This site asks a binder to satisfy two kinds of chemistry at once. Its helices set leucine and phenylalanine side chains, which favor burial, beside glutamates, which are costly to strip of water without a polar partner. The target is a helix-turn-helix domain-containing protein from Enterobacterales, possibly a single domain of it, and the binder is a 122-residue nanobody. All structures and binding outcomes here are computed, and none comes from an experiment.

Target sequence: MEELRIFLNSLSSDEQRMFACECGTSIGYLRKALSKGQVLGASLCVLIERASNGEVTRQQLRPFDWMNIWPELEDTKTLTQPLSGSLIHENQA

Starting nanobody: QVQLQESGGGLVQAGGSLRLSCAVSGSLFRFYNMDWYRQAPGKQRELVASLTRFGKTNYADSVKGRFTITRDNAKNTVYLQMNSLKPEDTAVYYCHARRVLNLRLLRFEHYWGQGTQVTVSS

Modelled complex:
Amino acid sequence: MEELRIFLNSLSSDEQRMFACECGTSIGYLRKALSKGQVLGASLCVLIERASNGEVTRQQLRPFDWMNIWPELEDTKTLTQPLSGSLIHENQA
Amino acid sequence: QVQLQESGGGLVQAGGSLRLSCAVSGSLFRFYNMDWYRQAPGKQRELVASLTRFGKTNYADSVKGRFTITRDNAKNTVYLQMNSLKPEDTAVYYCHARRVLNLRLLRFEHYWGQGTQVTVSS
Repeated sequence: MEELRIFLNSLSSDEQRMFACECGTSIGYLRKALSKGQVLGASLCVLIERASNGEVTRQQLRPFDWMNIWPELEDTKTLTQPLSGSLIHENQA
Repeated sequence: QVQLQESGGGLVQAGGSLRLSCAVSGSLFRFYNMDWYRQAPGKQRELVASLTRFGKTNYADSVKGRFTITRDNAKNTVYLQMNSLKPEDTAVYYCHARRVLNLRLLRFEHYWGQGTQVTVSS
């Protein structure tokens, strides 16, 4: 969660709002969750990782239980995957 | 509507260098992740290099150490510097822009340039 706060604080206000929109949420929701220490839902954690191109990871967002949700991420191979910018986007051009 | 225009292709001797440019129309350039693809005759189009809006790069193994992708947000332009060119690099090179609108709704934008020919003679 601290990684998300740092990432958002590195963006301009317009960039923060656009990022939240890309994740299908609002900047107000994200800031409230950060303030309250609220655990984000698994789906939103995936969207944040993808919209941030891997700058904020699911493991960082759910440090205590990510293994129970995404056990496939325990493999050291996930640490060597290409950056999210070109190989993990949803669309096929 | 976003338009992409590549330039800088041509004929070059093996070992030579070229710099490709891609001019991107519109005011939203800083929000696009930018890619270069290439397609040789009889081959599938392949990713060559990518550069995220956050500055992260990725390269195909076949071009690592020889090619460099950069961007200039003030000029709405992405570049591909190609050094130590080989005949195997001969292809049409395409600029590609992609942007997430909303991941929850699976809404994306993507645009392709028309391509520029790069020919590397042996």

Residues are numbered sequentially along each chain, without an antibody numbering scheme. In the starting model, the binder's Phe31 in CDR1 rests on target Glu15 and Met18. In CDR2, Thr52 lies against target Asn53, Arg53 forms a salt bridge with Glu22, and Phe54 covers Phe7, Leu11 and Ser52. From CDR3, Val100 meets target Glu22, Leu103 and Arg104 hydrogen-bond to the backbone of Glu22 and Gly24, and Phe108 contacts Glu90. Every replacement is made in the binder, and each variant is compared with the template, the best design up to that point.

If F54A is made, the binder is predicted to bind the target less well. The CDR2 phenylalanine spans target Phe7, Leu11 and Ser52, whereas the alanine variant cannot be placed reliably on the target. A methyl group is probably too small to cover this largely nonpolar patch.

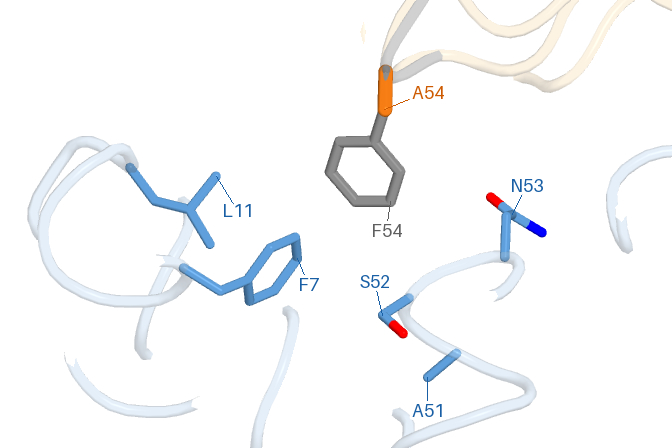
F54A is overlaid on the earlier design's pose near target Phe7, Leu11 and Ser52, with the old side chain gray, the new one orange and target residues blue. Dashes in these pictures mark polar contacts in a single prediction; only those that persist from model to model count as bonds in the text.

F31A seems, in the model, to leave affinity about intact. The pose shifts, and the CDR1 alanine keeps the contact with target Met18 while giving up Glu15. The phenylalanine ring apparently contributes little that a small adjustment cannot make up. With no gain, the starting design remains the template.

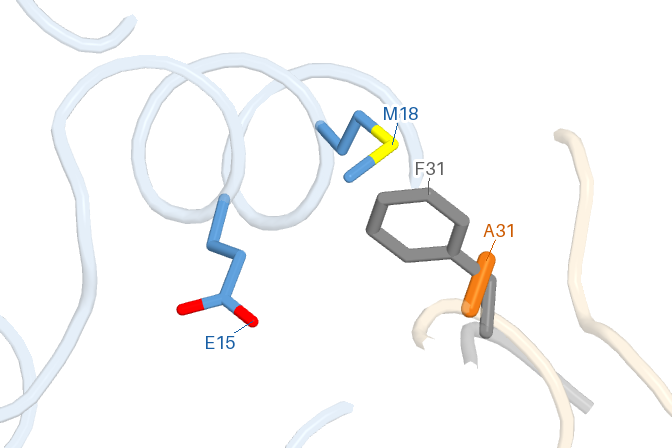
F31A is shown with target Glu15 and Met18.

Judged against the template, the R30G/R98D/N102D/F108H variant has a looser predicted hold, and no dependable pose emerges. In the template, Arg30 of CDR1 only brushes target Glu15. In CDR3, Arg98 grazes target Ser86 and His89, Asn102 grazes Cys21, Glu22 and Gly24, and Phe108 lies on Glu90. Removing two positive charges and adding two negative ones may suit these glutamates poorly, but no single replacement can be blamed.

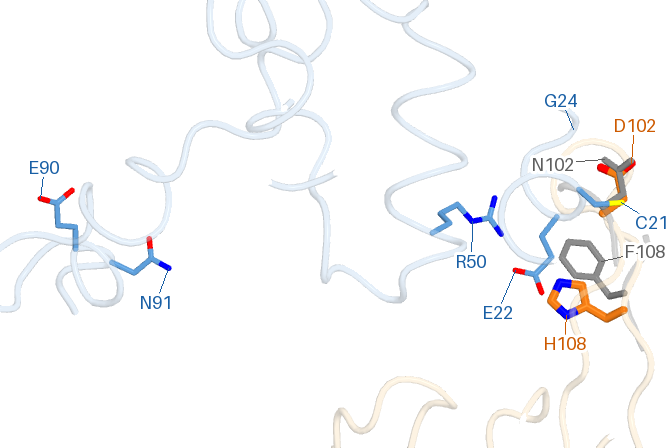
N102D and F108H are shown with target Cys21, Glu22, Gly24, Arg50, Glu90 and Asn91.

The F31Y/L101V variant looks, by prediction, like a far better binder than the template. The pose shifts, yet Tyr31 sits on target Glu15 and Met18 just as phenylalanine does, and Val101 in CDR3 skims Cys21 and Glu22 just as leucine does. The contacts therefore do not explain the gain. A hydroxyl may suit the polar surroundings of Glu15, and a β-branched valine may steady the loop, but neither is tested alone. Both replacements enter the template.

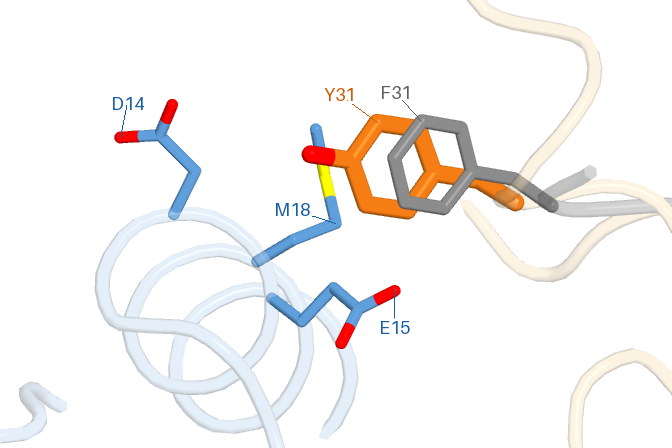
F31Y is shown with target Asp14, Glu15 and Met18.

Following F54Y/R99K, the binder is expected to bind much more weakly, and its position on the target becomes uncertain. Phe54 is the ring on target Phe7, Leu11 and Ser52, while Arg99 in CDR3 has only a glancing contact with Met18. Burying a hydroxyl without a partner could be costly. Together with the alanine result, that suggests position 54 needs both bulk and nonpolar character, although the lysine may share responsibility.

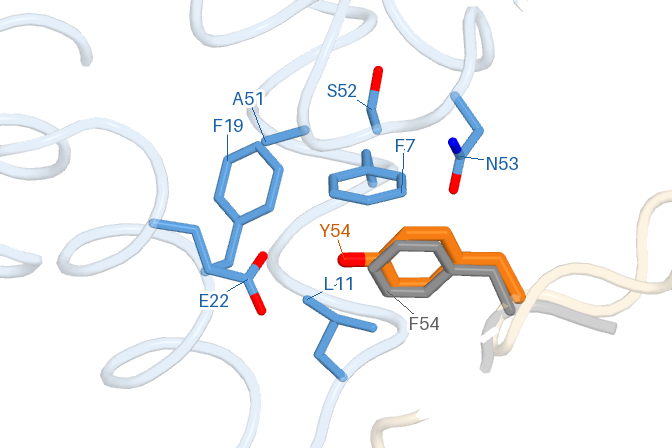
F54Y is shown among target Phe7, Leu11, Phe19, Glu22 and Ser52.

If S50D/R98K/R104F/F108D is made, predicted binding is far worse, with no reliable pose. In the template, Arg104 hydrogen-bonds to the backbone of target Gly24 and leans on target Leu47. Phenylalanine could offer nonpolar contact but has no side-chain donor. The other positions are peripheral: Ser50 in CDR2 has no lasting contact, Arg98 grazes target Ile88, and Phe108 grazes Arg50 and Gln92. Loss of the arginine's bond is one plausible cause, and the two new acids are another.

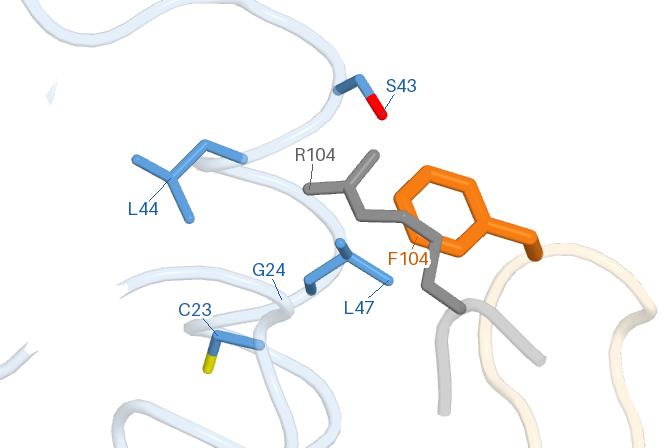
R104F is shown with target Cys23, Gly24, Ser43, Leu44 and Leu47.

V100Y seems to enhance modelled affinity. Valine at this CDR3 position contacts only target Glu22, whereas tyrosine keeps that contact, reaches Ala51 and hydrogen-bonds to Glu90. The larger ring probably fills available space while delivering its hydroxyl to a polar partner, which appears to outweigh the loss of contact between binder Arg104 and target Leu47. This gain belongs to a single replacement, and Tyr100 joins the template.

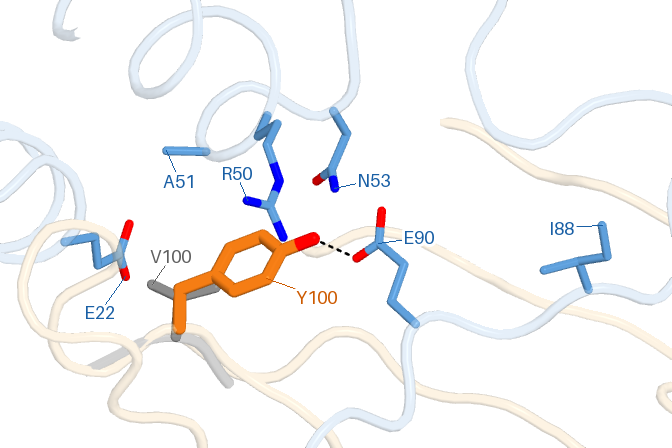
V100Y is shown with target Glu22, Arg50, Ala51, Asn53 and Glu90.

Measured against the template in the computation, the K56R variant's hold is looser. The CDR2 lysine hardly reaches target Glu55 and Pro82, while arginine forms a salt bridge with Glu55, hydrogen-bonds to Ser10 and lies against Phe7. However, the pose moves. Binder Arg53 gains target Met18 and the Ala51 backbone, and Phe54 trades Ser52 for Glu15. Binder Tyr31 loses Glu15, and Thr52 loses Asn53. The attractive new contacts may come at the price of a poorer overall fit.

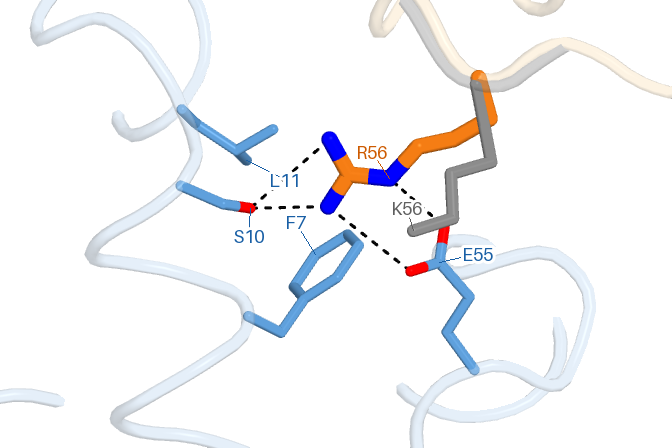
K56R is shown with target Phe7, Ser10, Leu11 and Glu55, the old binder overlaid on the new pose.

The L28F/N33P/N58D/R104G variant is predicted to be a far worse binder than the template and finds no convincing pose. In CDR1, the template's Leu28 lightly touches target Met18, and Asn33 lightly touches Asn53. Asn58 in CDR2 skims target Gly85 and Ser86. Glycine removes the Arg104 side chain that bonds to target Gly24, and proline may distort CDR1, so there is more than one likely cause.

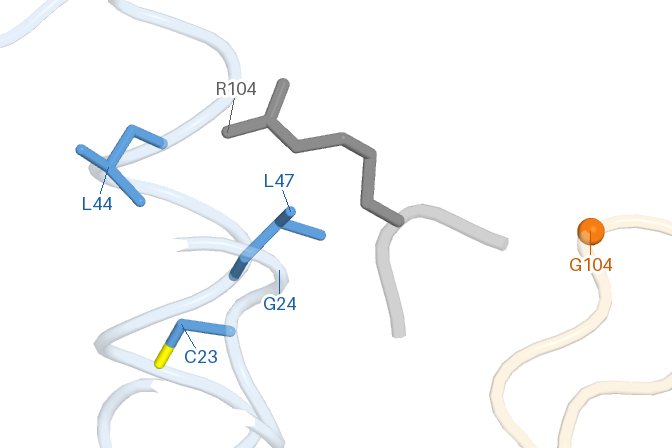
R104G is overlaid on the earlier design's pose near target Cys23, Gly24, Leu44 and Leu47.

With N58D/R98V, the binder is expected to bind more weakly. In the current template Arg98 forms a salt bridge with target Glu90, whereas valine only brushes Ser84. Position 58 moves from the edge of target Gly85 and Ser86 to the edge of Gln81. As the pose shifts, contact with target Leu47 passes from binder Leu103 to Arg104. The variant seems to surrender a charge pair without gaining anything substantial in return.

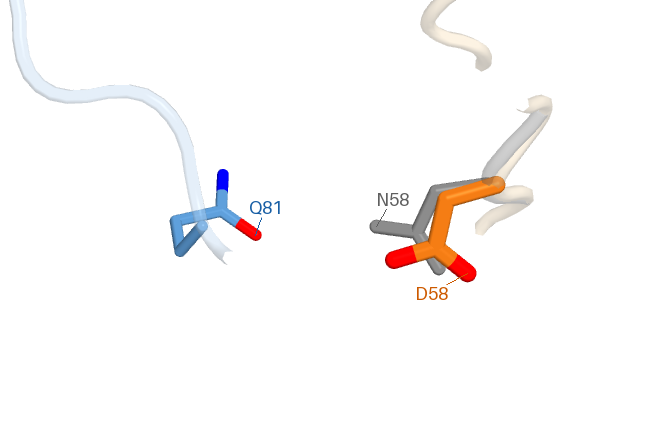
N58D is shown with target Gln81, the old binder overlaid on the new pose.

If Y32L/L106G is made, the model predicts far worse binding and offers no trustworthy pose. Neither Tyr32 in CDR1 nor Leu106 in CDR3 has a persistent contact with the target, so lost contacts cannot account for this. An effect on the shape of the binder's own loops is more likely.

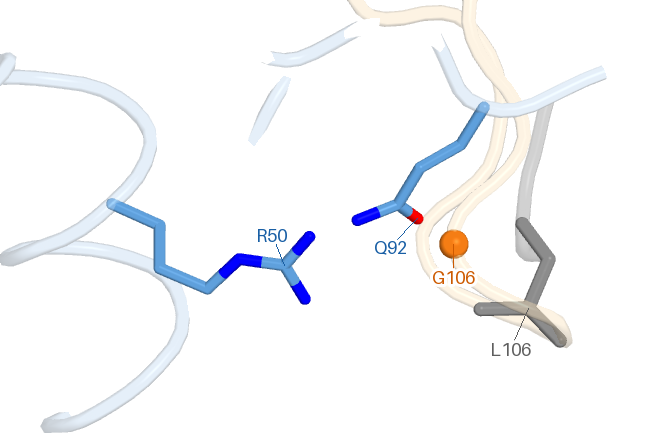
L106G is overlaid on the earlier design's pose near target Arg50 and Gln92.

Y32L alone seems to diminish predicted affinity sharply. Neither tyrosine nor leucine contacts the target steadily, and the only contact change is that binder Arg104 regains target Leu47, which does not explain a loss. Tyr32 may support the binding loops from within the nanobody. Its replacement could be enough to account for the preceding result.

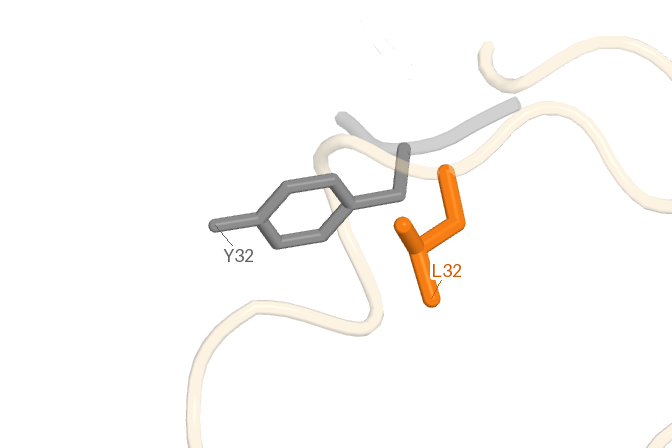
Y32L is shown with no target residue close enough to be drawn.

Compared with the template, the K56T/V101Y/N102Q/R104K variant has a far looser computed hold, and its pose is unresolved. The template's Lys56 sits at the margin of target Glu55 and Pro82, and Val101 and Asn102 at the margin of Cys21 and Glu22. Larger residues at 101 and 102 could crowd that helix. Lysine at 104 preserves the charge but may not reproduce arginine's bond to target Gly24. These effects cannot be separated.

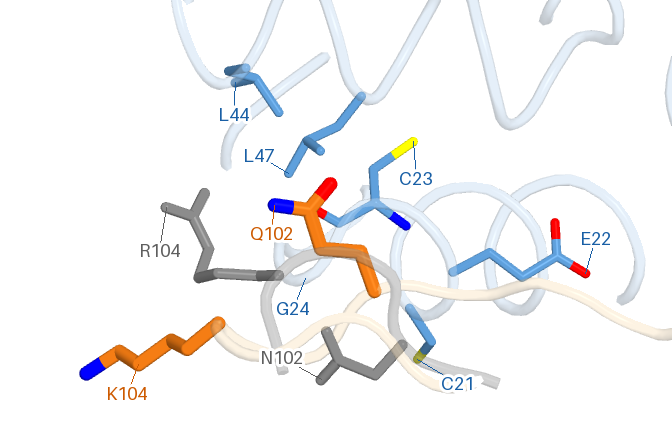
N102Q and R104K are overlaid on the earlier design's pose near target Cys21, Glu22, Gly24 and Leu47.

The Y32L/F108S variant looks like a far worse binder than the template in the prediction. Position 32 again stays clear of the target, and serine loses the faint contact of Phe108 with target Arg50. In the shifted pose, binder Arg53 bonds to the target's Ala51 backbone, and Phe54 leaves Ser52 for Glu15 and Met18. Binder Tyr31 loses Glu15, and Tyr100 loses Glu22. Because Y32L is so costly alone, little can be concluded about the serine.

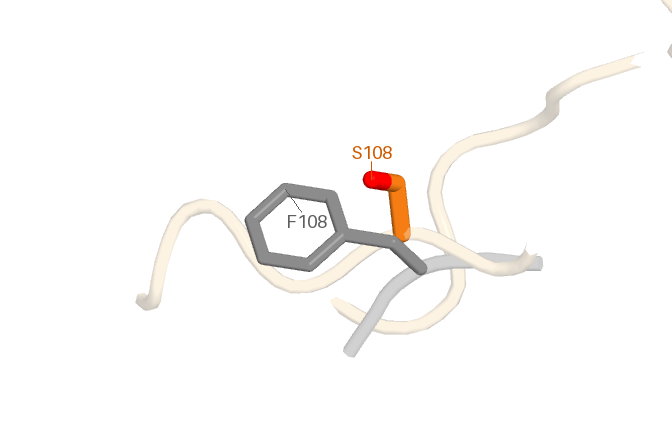
F108S is shown with the old binder overlaid on the new pose and no target residue close enough to be drawn.

Following N58D/L106G, predicted binding is weaker. Asp58 loses the light contact of asparagine with target Gly85 and Ser86. Gly106 forms a backbone-to-backbone hydrogen bond with Ser86, where leucine has no steady contact. The pose shifts with the same exchanges at binder Tyr31, Arg53, Phe54 and Tyr100 as in the preceding variant. One new backbone bond apparently does not repay that displacement along the helices.

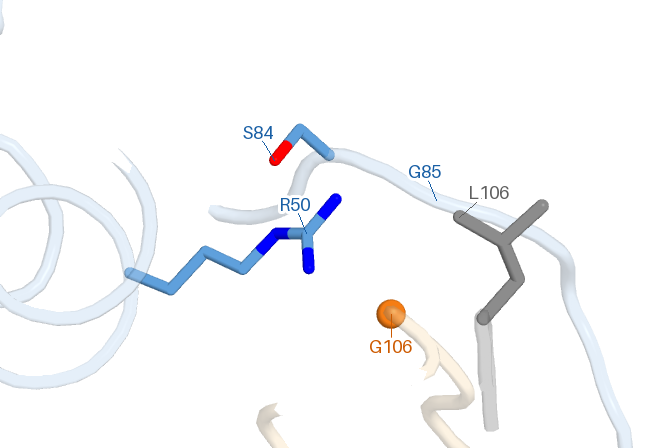
L106G is shown with target Arg50, Ser84 and Gly85, the old binder overlaid on the new pose.

If N58D/R98V/L106G/H110D is made, the binder is predicted to bind better. Val98 gives up the arginine's salt bridge with target Glu90 and settles against Ser86 and Leu87. Position 110 in CDR3 moves from target Asn91 to Leu87, Asp58 now rests on Leu83, and Gly106 makes no lasting contact. With the shift in pose, binder Asp35 gains target Gly85 and the binder's framework Leu47 gains Leu83 and Ser84, while Leu103 loses the target's Leu47.

The shorter side chains may make room for the target's Leu83–Leu87 loop to lie against the nanobody. Three of these replacements appear earlier in unfavorable pairs, but those three are never tested together without H110D, nor is H110D tested alone. The gain therefore belongs to the combination, and all four are kept.

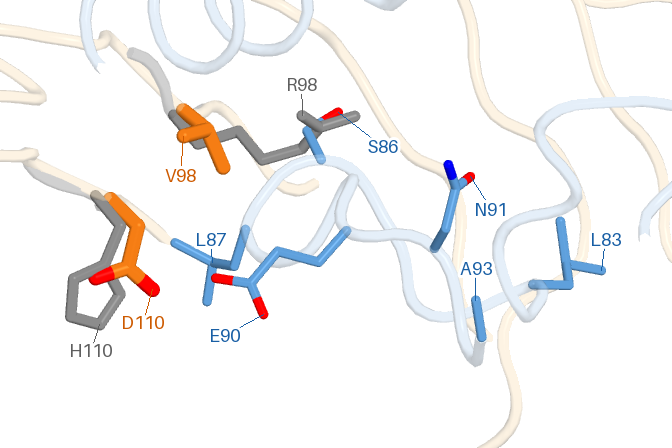
R98V and H110D are shown with target Leu83, Ser86, Leu87, Glu90 and Asn91.

The best design overall is thus F31Y/N58D/R98V/V100Y/L101V/L106G/H110D. It has a confidently modelled interface and is predicted to bind far better than the starting nanobody.

Final sequence: QVQLQESGGGLVQAGGSLRLSCAVSGSLFRYYNMDWYRQAPGKQRELVASLTRFGKTDYADSVKGRFTITRDNAKNTVYLQMNSLKPEDTAVYYCHAVRYVNLRLGRFEDYWGQGTQVTVSS

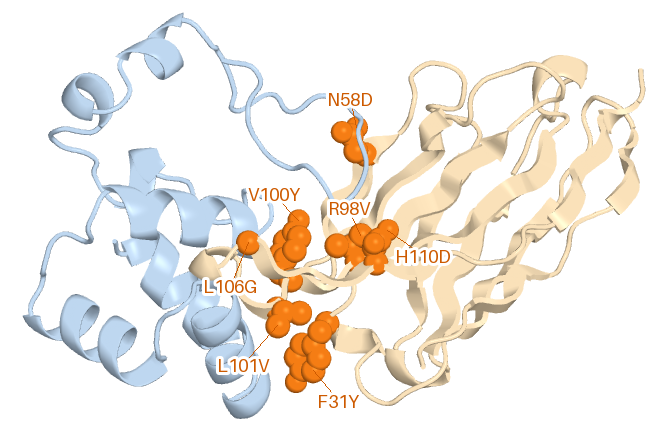
The final complex is shown with the target pale blue, the binder pale orange and the side chains that differ from the start as orange spheres.

On the target's helices, the predictions favor a large nonpolar ring at binder position 54, over Phe7 and Leu11, and tyrosine at 100, beside Glu22 and Ala51. In the final model that tyrosine hydrogen-bonds to target Asn53 and the Ser86 backbone. Binder Arg30 and Arg53 pair with target Glu15 and Glu22, while Leu103 bonds to the Glu22 backbone and covers Arg50 and Ala51. Arg104 is worth keeping for its bond to target Gly24, although it is only ever replaced alongside other residues. Tyr31 and Val101 are favored as a pair.

For the target's Leu83–Leu87 loop, the predictions favor compact side chains, with Asp58, Val98, Gly106 and Asp110 taken as a set. Binder Asp35 then hydrogen-bonds to Ser86, framework Leu47 and Asp58 meet Leu83, and His96, Val98, Phe108 and Asp110 surround Leu87. They disfavor shrinking Phe54, swapping Tyr32 for leucine despite its distance from the target, and adding local contacts, as Arg56 does, when the binder's established contacts with the helices are disturbed in the process.